# Anatomy of a Nanobody Interface on a Bacillales SPOR Domain

## The target and its site

The target is a SPOR domain-containing protein from Bacillales, and the sequence here may be only one domain of it. SPOR domains are best known for binding the peptidoglycan of bacterial cell walls.

Target sequence: MNAYTVMIETTPNKASAKKRFELLKSRHIHSRIATLHLDNQTYYSVQAGPFTQRKEALTQLDAIKKLGIRHAFITRNAQ

The site is formed by neighbouring strands carrying Met7, Glu9, Thr10 and Thr11, then Leu36, Leu38, Gln41, Tyr43 and Gln47, then Phe73, Ile74, Thr75 and Asn77. The loop residues Pro12 and His71 sit beside them. It is a mixed surface, with greasy and aromatic side chains among uncharged polar ones.

The binder is a nanobody, numbered sequentially along the chain shown.

Starting binder: QVQLVESGGGLVRPGGSLRLSCAASGSSIDFLLMGWYRQAPGKQRELVARIFYAGYIVYADSVKGRFTISRDNAKNAVYLQMNSLKPEDTAVYYCNALDVAPGIVTYWGQGTQVTVSS

Predicted complex (target, then binder):
Amino acid sequence: MNAYTVMIETTPNKASAKKRFELLKSRHIHSRIATLHLDNQTYYSVQAGPFTQRKEALTQLDAIKKLGIRHAFITRNAQ
Amino acid sequence: QVQLVESGGGLVRPGGSLRLSCAASGSSIDFLLMGWYRQAPGKQRELVARIFYAGYIVYADSVKGRFTISRDNAKNAVYLQMNSLKPEDTAVYYCNALDVAPGIVTYWGQGTQVTVSS
């Protein structure tokens, strides 16, 4: 029911999202790109998770921030 | 629940400036995609500007170079500086917040009227 997602980047630029995804993959950090549609706008959201335990999400967040992605954060949403 | 309250609208002559403010409560704007929309009479609501988590900004083509979105996370507020205003900028301006994980949750303010006329 509850899940934790690490929000890494959200951008209308698909190439930027893909570049971020590939960086994370090269550092052995599992992520995905979610495609979001709102008001005829398309956004690409690079995310890690979902995680069922907050500790797992925090560990991943720390690793992502150490790559220089300082604005990354955890959100708690039902999935 | 996020609440958004706009202010700063008014009547202004063509070529003039206004600064809109949006005060957010209920959540930190650090975790939201903040933006401004507008709706003129008889038209659909349209995106004016969006500011993303890392500060990347998207503007509607019709306002580029004239409008600037900014935020002050310490005050939990978002702003729209509108310069070189034209009659076609006349609309109700709405503050908007998106919480995008895992599904989109959208929050709207009540709007503030901007009227540009001679």

In the starting model, Phe31 and Leu33 of the first loop lie against the target's Phe73 and Thr10. Second-loop Phe52 covers Thr10, Thr11, Pro12 and Tyr43. In the third loop, Leu98, Val100 and Ile104 meet Leu36 and Leu38, while Ala101 and Pro102 sit by Met7 and Asn77.

Structures and outcomes alike are computed, not measured, and real binding may differ.

## The three loops on the starting surface

The first design combines Arg50Lys, Tyr56Ile and Pro102Tyr. In the starting binder, Arg50 only grazes the target's Tyr43, Tyr56 rests on Pro12, and Pro102 rests on Asn77. The grip of this variant on the target is predicted to loosen, so the starting binder remains the best design so far. The model does not place the new side chains reliably. Tyrosine is much larger than proline and may crowd the surface near Asn77, though the three substitutions cannot be separated.

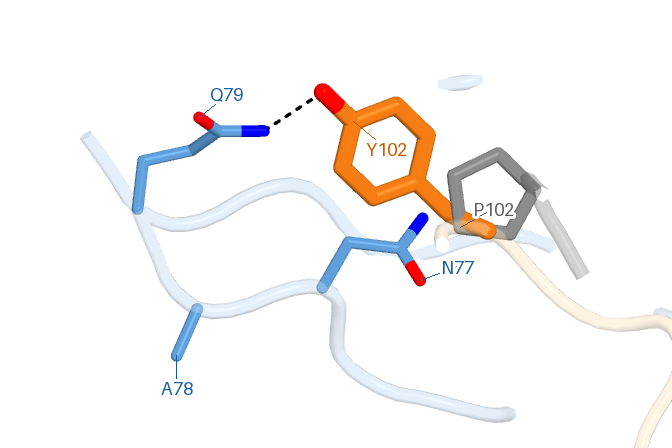
Pro102Tyr, with the old side chain in gray, the new one in orange and the target's Asn77, Ala78 and Gln79 in blue. Here and below, any dashes link polar atoms that lie close in one sampled model; some don't hold up in repeat predictions, and the text doesn't count them.

The next design carries Phe31Tyr, Phe52Val and Ala101Val. Phe31 covers the target's Phe73, and Phe52 spans Thr10, Thr11, Pro12 and Tyr43. Ala101 touches Met7, and its backbone hydrogen-bonds to Asn77. For this variant the predicted affinity shows a loss, and nothing is carried forward. The new contacts cannot be read with confidence. Valine is smaller than phenylalanine and probably covers less at position 52, but the other two changes may contribute.

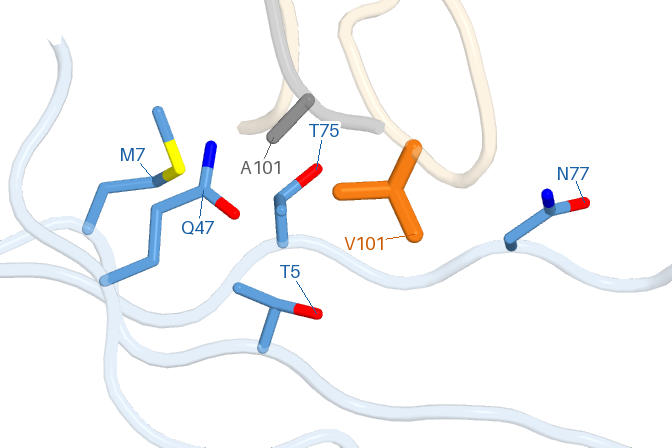
Ala101Val beside the target's Thr5, Met7, Gln47, Thr75 and Asn77.

Leu33Trp and Tyr53Ile come together next. Leu33 sits against the target's Thr10, while Tyr53 touches both Thr10 and Phe73. Scored against the target, this variant is predicted to lose affinity, and the starting binder stays in place. The model gives no dependable view of either new side chain. Tryptophan may simply be too large for the space leucine fills, although Tyr53Ile also removes an aromatic ring.

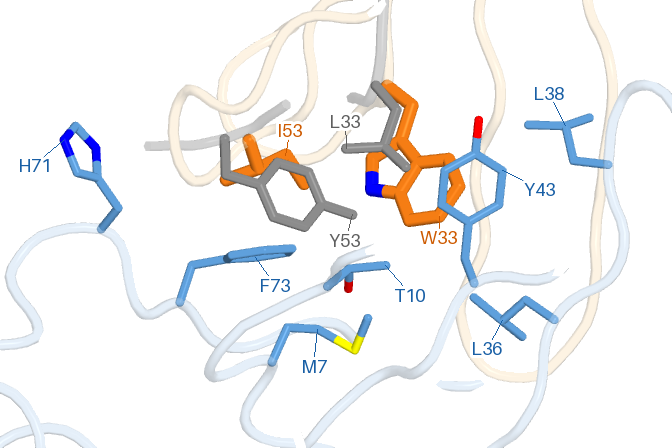
Tyr53Ile and Leu33Trp, with the target's Met7, Thr10, Leu36, Leu38, Tyr43, His71 and Phe73.

## Along the target's Phe73 to Asn77 strand

This design pairs Phe31Arg with Ala101Ser. Phe31 lies on the target's Phe73; Ala101 touches Met7 and hydrogen-bonds to Asn77 through its backbone. If the binder takes on both substitutions, its engagement with the target will likely be enhanced, and both are carried forward. Arg31 stays against Phe73 and its side chain hydrogen-bonds to the backbone of Ile74. Ser101 touches Met7 and Thr75 and hydrogen-bonds to Thr75, while the bond to Asn77 is gone. The added polar groups probably suit this strand, but the model does not say which matters more.

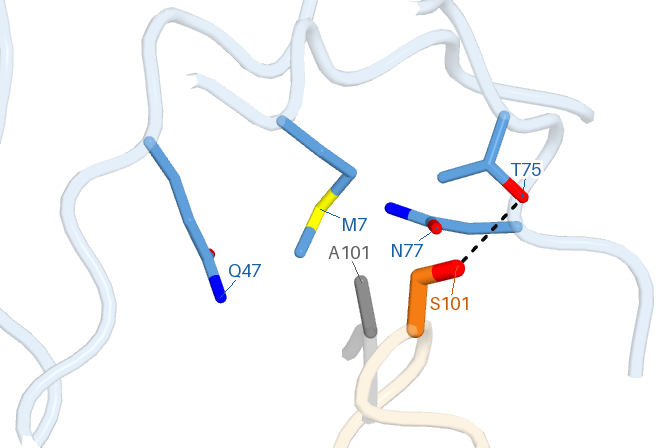
Ala101Ser beside the target's Met7, Gln47, Thr75 and Asn77.

Arg31Pro and Phe52Asp follow. Arg31 holds the target's Phe73 and the backbone of Ile74, and Phe52 still covers Thr10, Thr11, Pro12 and Tyr43. A binder carrying this pair is predicted to underperform the best design so far by a wide margin, so Arg31 and Phe52 are kept. No trustworthy contacts emerge for the replacements. A small, charged aspartate is probably a poor substitute for a large greasy ring at position 52, but the proline may share the blame.

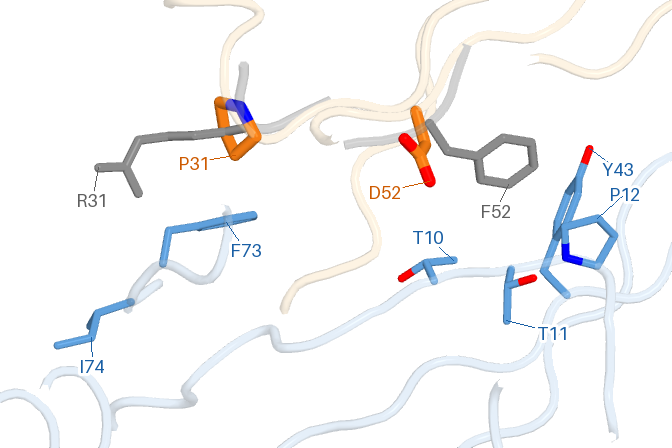
Phe52Asp and Arg31Pro laid onto the earlier design's pose, with the target's Thr10, Thr11, Pro12, Tyr43, Phe73 and Ile74.

The next design brings Tyr53His, Val58Ile and Ile104Thr. Tyr53 touches the target's Thr10, His71 and Phe73, Val58 only brushes Pro12, and Ile104 lies against Leu36. The grip of this variant on the target is predicted to tighten, and all three substitutions are carried forward. His53 keeps only Phe73, and Thr104 keeps Leu36. Ile58 now covers Pro12 and Gln41. Elsewhere, Leu33 gains Tyr43 and Tyr37 gains Asp39, while Ala54 loses His71. The larger greasy side chain at position 58 may help, but the gain belongs to the set.

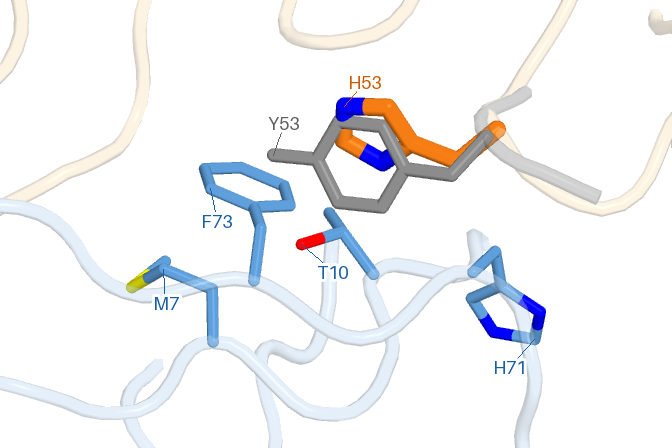
Tyr53His beside the target's Met7, Thr10, His71 and Phe73.

Arg31Asp, Ser101Gly and Val105Thr are tested together. Arg31 contacts the target's Phe73 and the Ile74 backbone, Ser101 contacts and hydrogen-bonds to Thr75, and Val105 has no steady target contact. This combination gives a predicted loss of affinity, and none of it is kept. Asp31 still reaches Phe73 but loses the bond to Ile74. Gly101 has only a marginal touch on Met7, and Thr105 remains without steady contact. Glycine has no side chain to replace serine's contacts, and aspartate reverses the charge at position 31; either could contribute.

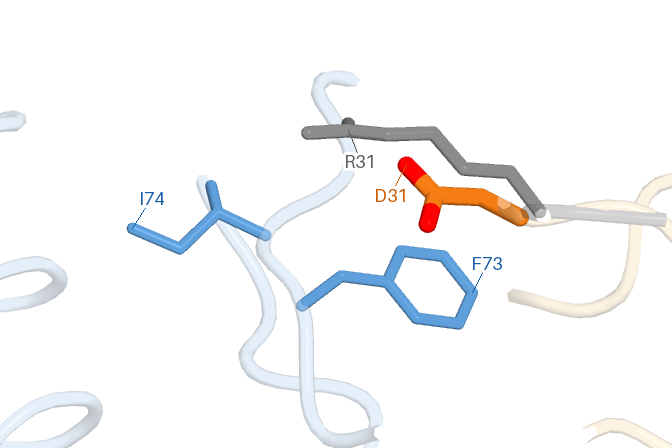
Arg31Asp beside the target's Phe73 and Ile74.

Here Tyr56His joins Ser101Gly. Tyr56 rests on the target's Pro12, and Ser101 again contacts and hydrogen-bonds to Thr75. Scored against the target, this variant shows no predicted change in affinity, and the best design so far stays as it was. His56 keeps Pro12 and adds a hydrogen bond to Thr11. Gly101 retains only faint contact with Met7, Gln47 and Thr75, while His53 gains His71. The new contacts around the second loop may offset those thinned at position 101.

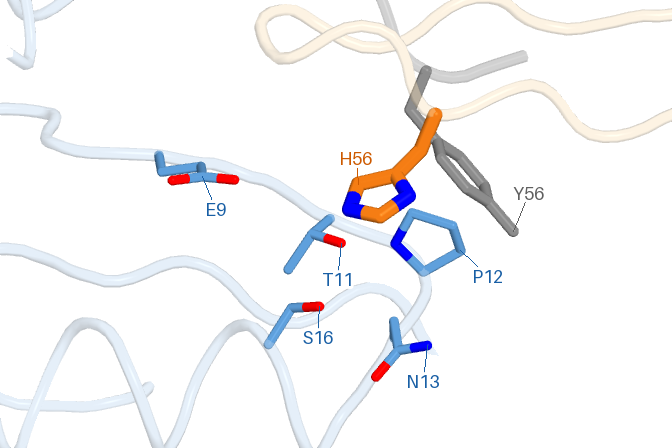
Tyr56His beside the target's Glu9, Thr11, Pro12, Asn13 and Ser16.

## Around the target's Thr10, Pro12 and Tyr43

Arg31Ile, Arg50Ile and Pro102Ile form the next design. Arg31 holds the target's Phe73 and the Ile74 backbone. In the best design so far, Arg50 both touches and hydrogen-bonds to Tyr43, and Pro102 lies on Asn77. If the binder takes on these substitutions, its engagement with the target will likely be severely impaired, so all three are dropped. The model cannot settle the new contacts. Isoleucine cannot make side-chain hydrogen bonds as arginine can, which may explain part of the loss.

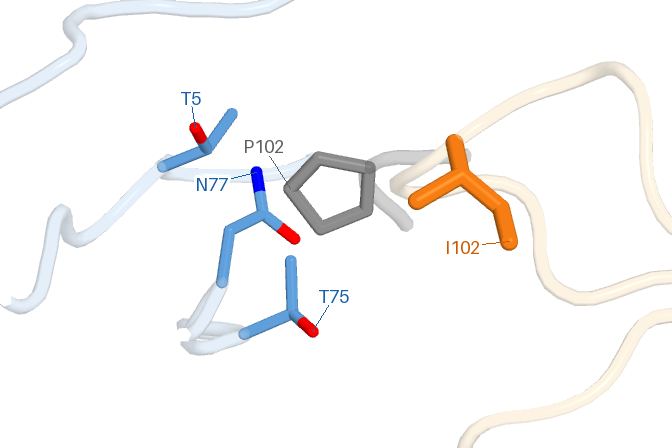
Pro102Ile beside the target's Thr5, Thr75 and Asn77.

Leu33Val, Phe52Glu and Ile58Thr come next. Leu33 touches the target's Thr10 and Tyr43, Phe52 spans Thr10, Thr11, Pro12 and Tyr43, and Ile58 covers Pro12 and Gln41. The resulting binder is predicted to fall far behind the best design so far, and the original three residues remain. Its new contacts are too uncertain to describe. Glutamate puts a charge where a greasy ring had been, probably at a cost, though the other substitutions also remove greasy bulk.

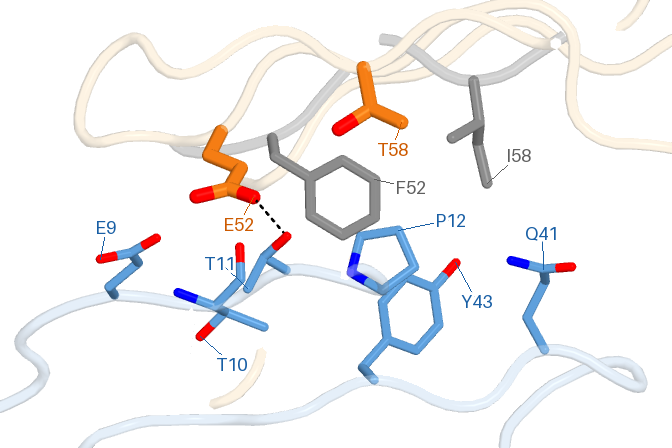
Phe52Glu and Ile58Thr, with the target's Glu9, Thr10, Thr11, Pro12, Gln41 and Tyr43.

The following design has Leu33Ile, Ile58Ser and Thr104Ser. Leu33 lies on the target's Thr10 and Tyr43, Ile58 on Pro12 and Gln41, and Thr104 on Leu36. The variant's grip on the target is predicted to loosen greatly, and no change is adopted. Ile33 keeps Thr10 but loses Tyr43, Ser58 has no steady contact, and Ser104 scarcely reaches Leu36. Leu98 also loses Tyr43. Serine is smaller and more polar than isoleucine, so it probably covers this surface less well, but the three effects remain entangled.

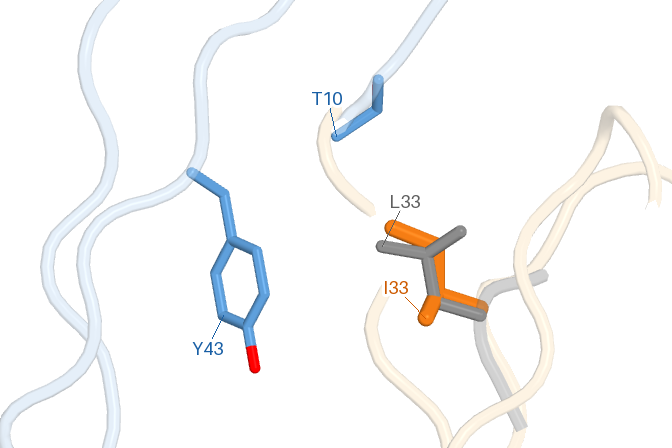
Leu33Ile beside the target's Thr10 and Tyr43.

Phe52Tyr, Ser101Tyr and Pro102His are introduced together. Phe52 covers the target's Thr10, Thr11, Pro12 and Tyr43, Ser101 contacts and hydrogen-bonds to Thr75, and Pro102 rests on Asn77. For this variant, predicted affinity shows a large loss, and the best design so far is unchanged. The modelled positions of the replacements are not dependable. The added bulk at neighbouring positions 101 and 102 may crowd the surface, but the extra hydroxyl at position 52 cannot be excluded as a cause.

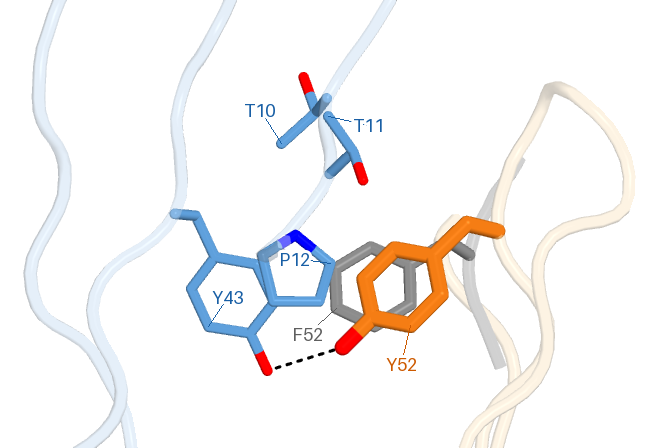
Phe52Tyr beside the target's Thr10, Thr11, Pro12 and Tyr43.

This design joins Arg50Ile, Phe52Leu and Tyr56Phe. Arg50 hydrogen-bonds to the target's Tyr43, Phe52 reaches Thr10, Thr11, Pro12 and that same tyrosine, and Tyr56 sits on Pro12. Scored against the target, the combination is predicted to lose affinity heavily, and it is set aside. There is no reliable arrangement from which to read new contacts. Losing arginine's polar, charged group and phenylalanine's ring together probably weakens the area near Tyr43, with their shares unresolved.

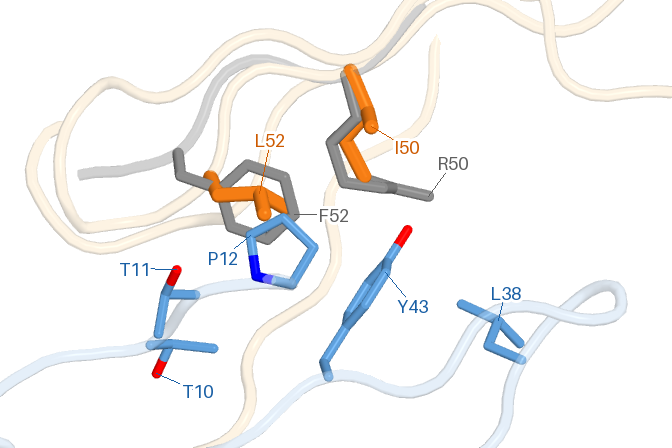
Phe52Leu and Arg50Ile laid onto the earlier design's pose, with the target's Thr10, Thr11, Pro12, Leu38 and Tyr43.

## The target's Leu36 and Leu38, and the surrounding loops

Arg31Phe and Thr104Ile are paired next. Arg31 contacts the target's Phe73 and the backbone of Ile74, while Thr104 lies on Leu36. If the binder takes on both, its engagement with the target will likely be preserved, with no improvement to carry forward. Phe31 keeps Phe73 but gives up the hydrogen bond to Ile74. Ile104 covers Leu38 as well as Leu36, while Tyr37 loses Asp39. Greasy contact gained at position 104 may balance polar contact lost elsewhere.

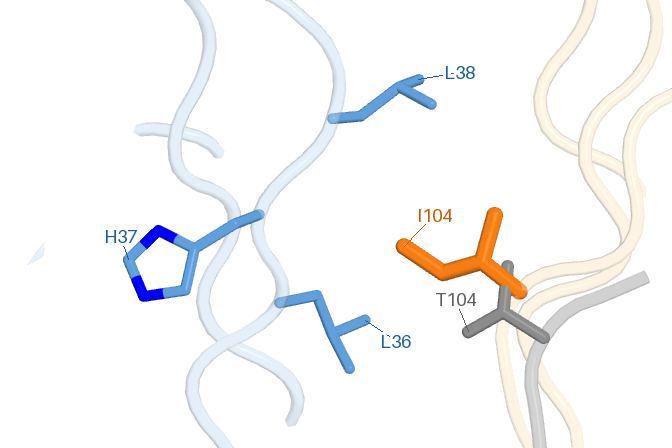
Thr104Ile beside the target's Leu36, His37 and Leu38.

Ile57Thr, Pro102Gly and Thr104Val make up this design. Ile57 has no steady target contact, Pro102 rests on the target's Asn77, and Thr104 rests on Leu36. The binder carrying them is predicted to outperform the best design so far, and all three are carried forward. Thr57 still makes no steady contact, and Gly102 barely reaches Asn77. Val104 covers both Leu36 and Leu38; Leu47 gains Gln41, and Ala54 regains His71. Valine is greasier than threonine and probably suits the two leucines, but the gain is shared among the substitutions.

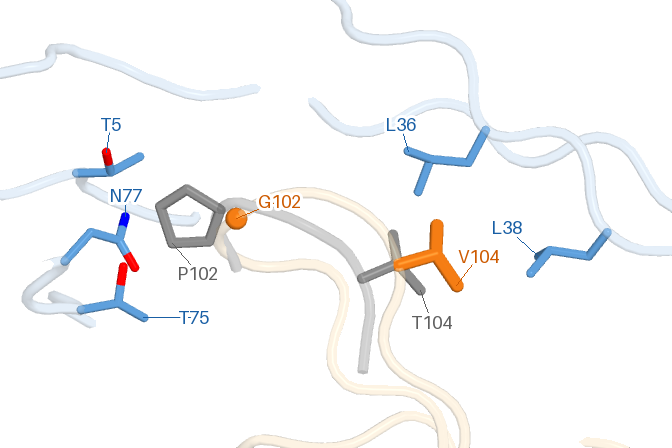
Pro102Gly and Thr104Val, with the target's Thr5, Leu36, Leu38, Thr75 and Asn77.

The next pair is Arg31Asn with Ser101Tyr. Arg31 holds the target's Phe73 and the Ile74 backbone, and Ser101 touches Met7 and Thr75. The grip of this variant on the target is predicted to loosen markedly, so Arg31 and Ser101 stay. Asn31 keeps Phe73 but not the hydrogen bond. Tyr101 keeps its predecessor's contacts and adds Phe73. Ile58 gains Pro12, yet Ala54 loses His71 and Val104 loses Leu36. Tyrosine's bulk may disturb its surroundings, though the change at position 31 clouds the picture.

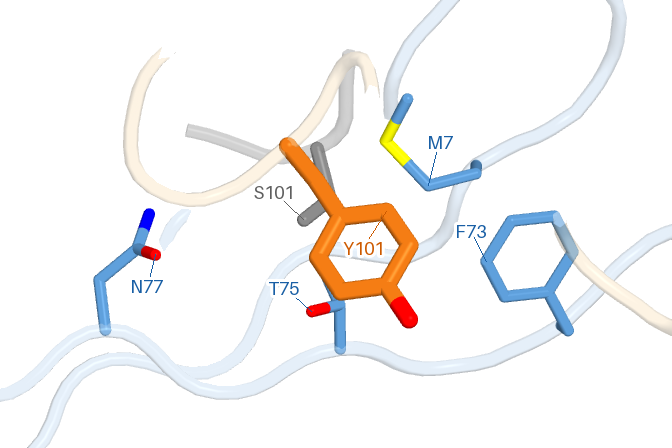
Ser101Tyr beside the target's Met7, Phe73, Thr75 and Asn77.

Phe52Val, His53Tyr and Val104Ile follow. Phe52 covers the target's Thr10, Thr11, Pro12 and Tyr43, His53 lies on Phe73, and Val104 lies on Leu36 and Leu38. For this variant the predicted affinity drops sharply, and the substitutions are not retained. Val52 keeps only Thr11. Tyr53 gathers Glu9, Thr10, His71 and Phe73, and Ile104 keeps both leucines. Leu33 and Val100 gain Thr10, and Ile58 gains Pro12, but Leu47 loses Gln41, Arg50 loses Tyr43 and Tyr56 loses Pro12. Valine's smaller size probably leaves position 52 underfilled, although the other changes may also matter.

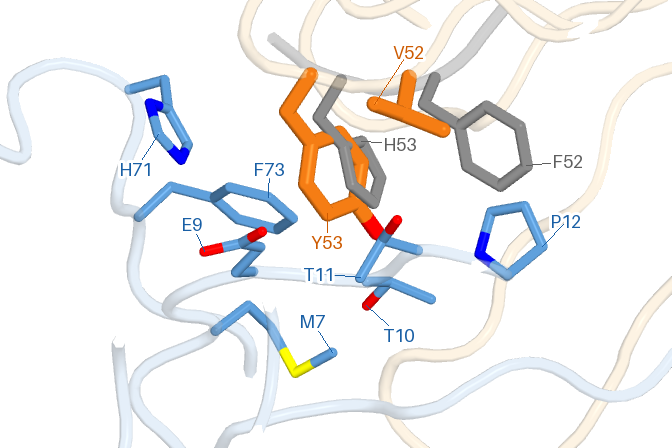
His53Tyr and Phe52Val, with the target's Met7, Glu9, Thr10, Thr11, Pro12, His71 and Phe73.

Ala54Ser, Tyr56Asn and Val105Thr are combined here. Ala54 touches the target's His71, Tyr56 rests on Pro12, and Val105 has no steady target contact. Scored against the target, this variant shows a predicted gain in affinity, and all three substitutions are carried forward. Ser54 keeps His71, and His53 now joins it there. Asn56 and Thr105 make no steady contact. These modest shifts do not clearly explain the gain.

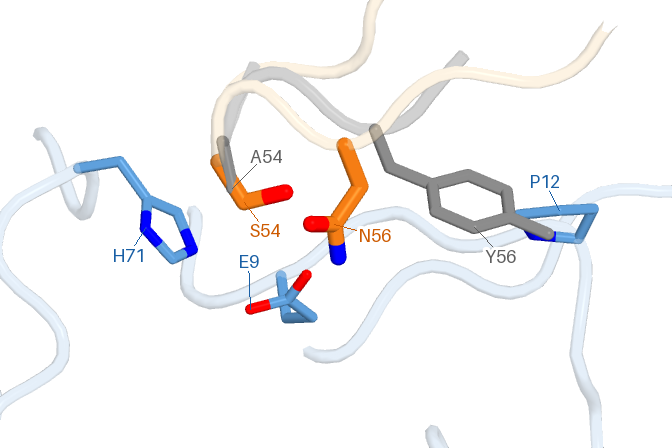
Ala54Ser and Tyr56Asn, with the target's Glu9, Pro12 and His71.

Ile58Ser, Leu98Asp and Ser101Asn arrive together. Ile58 now only grazes the target's Pro12, Gln41 and Tyr43, Leu98 lies on Leu38 and Tyr43, and Ser101 touches Met7 and Thr75. If the binder takes on these substitutions, its engagement with the target will likely be badly impaired, and the best design so far stands. Ser58 has no steady contact, and Asp98 keeps Leu38 but loses Tyr43. Asn101 hydrogen-bonds to Thr75 but loses Met7. Leu33 loses Tyr43, Phe52 loses Thr11, and His53 loses His71. A charged aspartate probably suits the greasy Leu38 poorly, but the loss cannot be assigned to it alone.

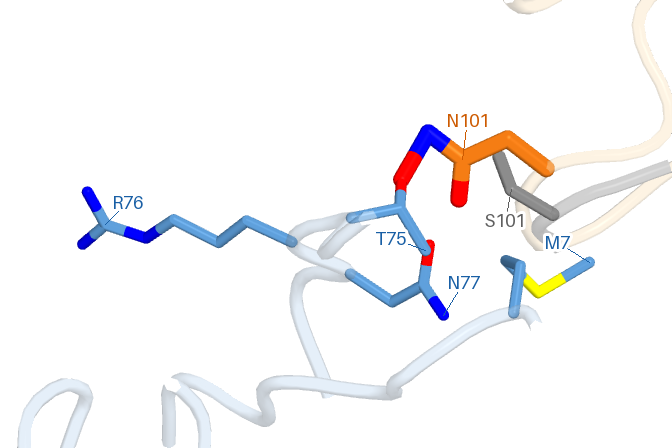
Ser101Asn beside the target's Met7, Thr75, Arg76 and Asn77.

## The best design overall

The overall best is the design that brought in Ala54Ser, Tyr56Asn and Val105Thr. Relative to the starting binder it also carries Phe31Arg, Tyr53His, Ile57Thr, Val58Ile, Ala101Ser, Pro102Gly and Ile104Val. It is predicted to bind far better than the start, and its interface is modelled with confidence.

Final binder: QVQLVESGGGLVRPGGSLRLSCAASGSSIDRLLMGWYRQAPGKQRELVARIFHSGNTIYADSVKGRFTISRDNAKNAVYLQMNSLKPEDTAVYYCNALDVSGGVTTYWGQGTQVTVSS

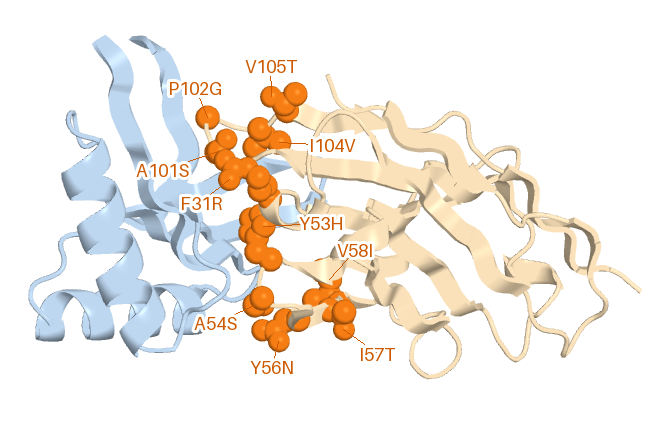
The whole final complex, with the target in pale blue, the binder in pale orange and the side chains that differ from the start as orange spheres.

## What this target wants from a binder

The predictions favor keeping a large greasy ring at position 52, over the target's Thr10, Thr11, Pro12 and Tyr43. Every replacement tried there appears in a losing design, always with other changes. Leucine at position 33 and arginine at position 50 also look worth keeping, with the same caution.

At position 31, arginine offers contact with Phe73 and a hydrogen bond to the Ile74 backbone. Phenylalanine reaches parity alongside Thr104Ile, so arginine is favored rather than proven essential. Position 101 seems to want something small: serine accompanies a gain, glycine gives mixed results, and valine, asparagine and tyrosine appear only in losses. At position 102, glycine accompanies a gain, while tyrosine, isoleucine and histidine accompany losses.

Near Leu36 and Leu38, the predictions favor leucine at position 98 and valine at position 104. Isoleucine at 104 gives no clear verdict, and serine there appears in a large loss. Isoleucine at position 58 is favored over serine or threonine, even though its contacts vary between models.

Around His71 and Phe73, histidine at position 53 and serine at position 54 belong to the best design. Position 56 can apparently give up its contact with Pro12, since asparagine there accompanies a gain. The things to avoid are charge at positions 52 and 98, and bulk at positions 101 and 102. Because substitutions were always combined, each of these preferences remains a computed lead to test singly.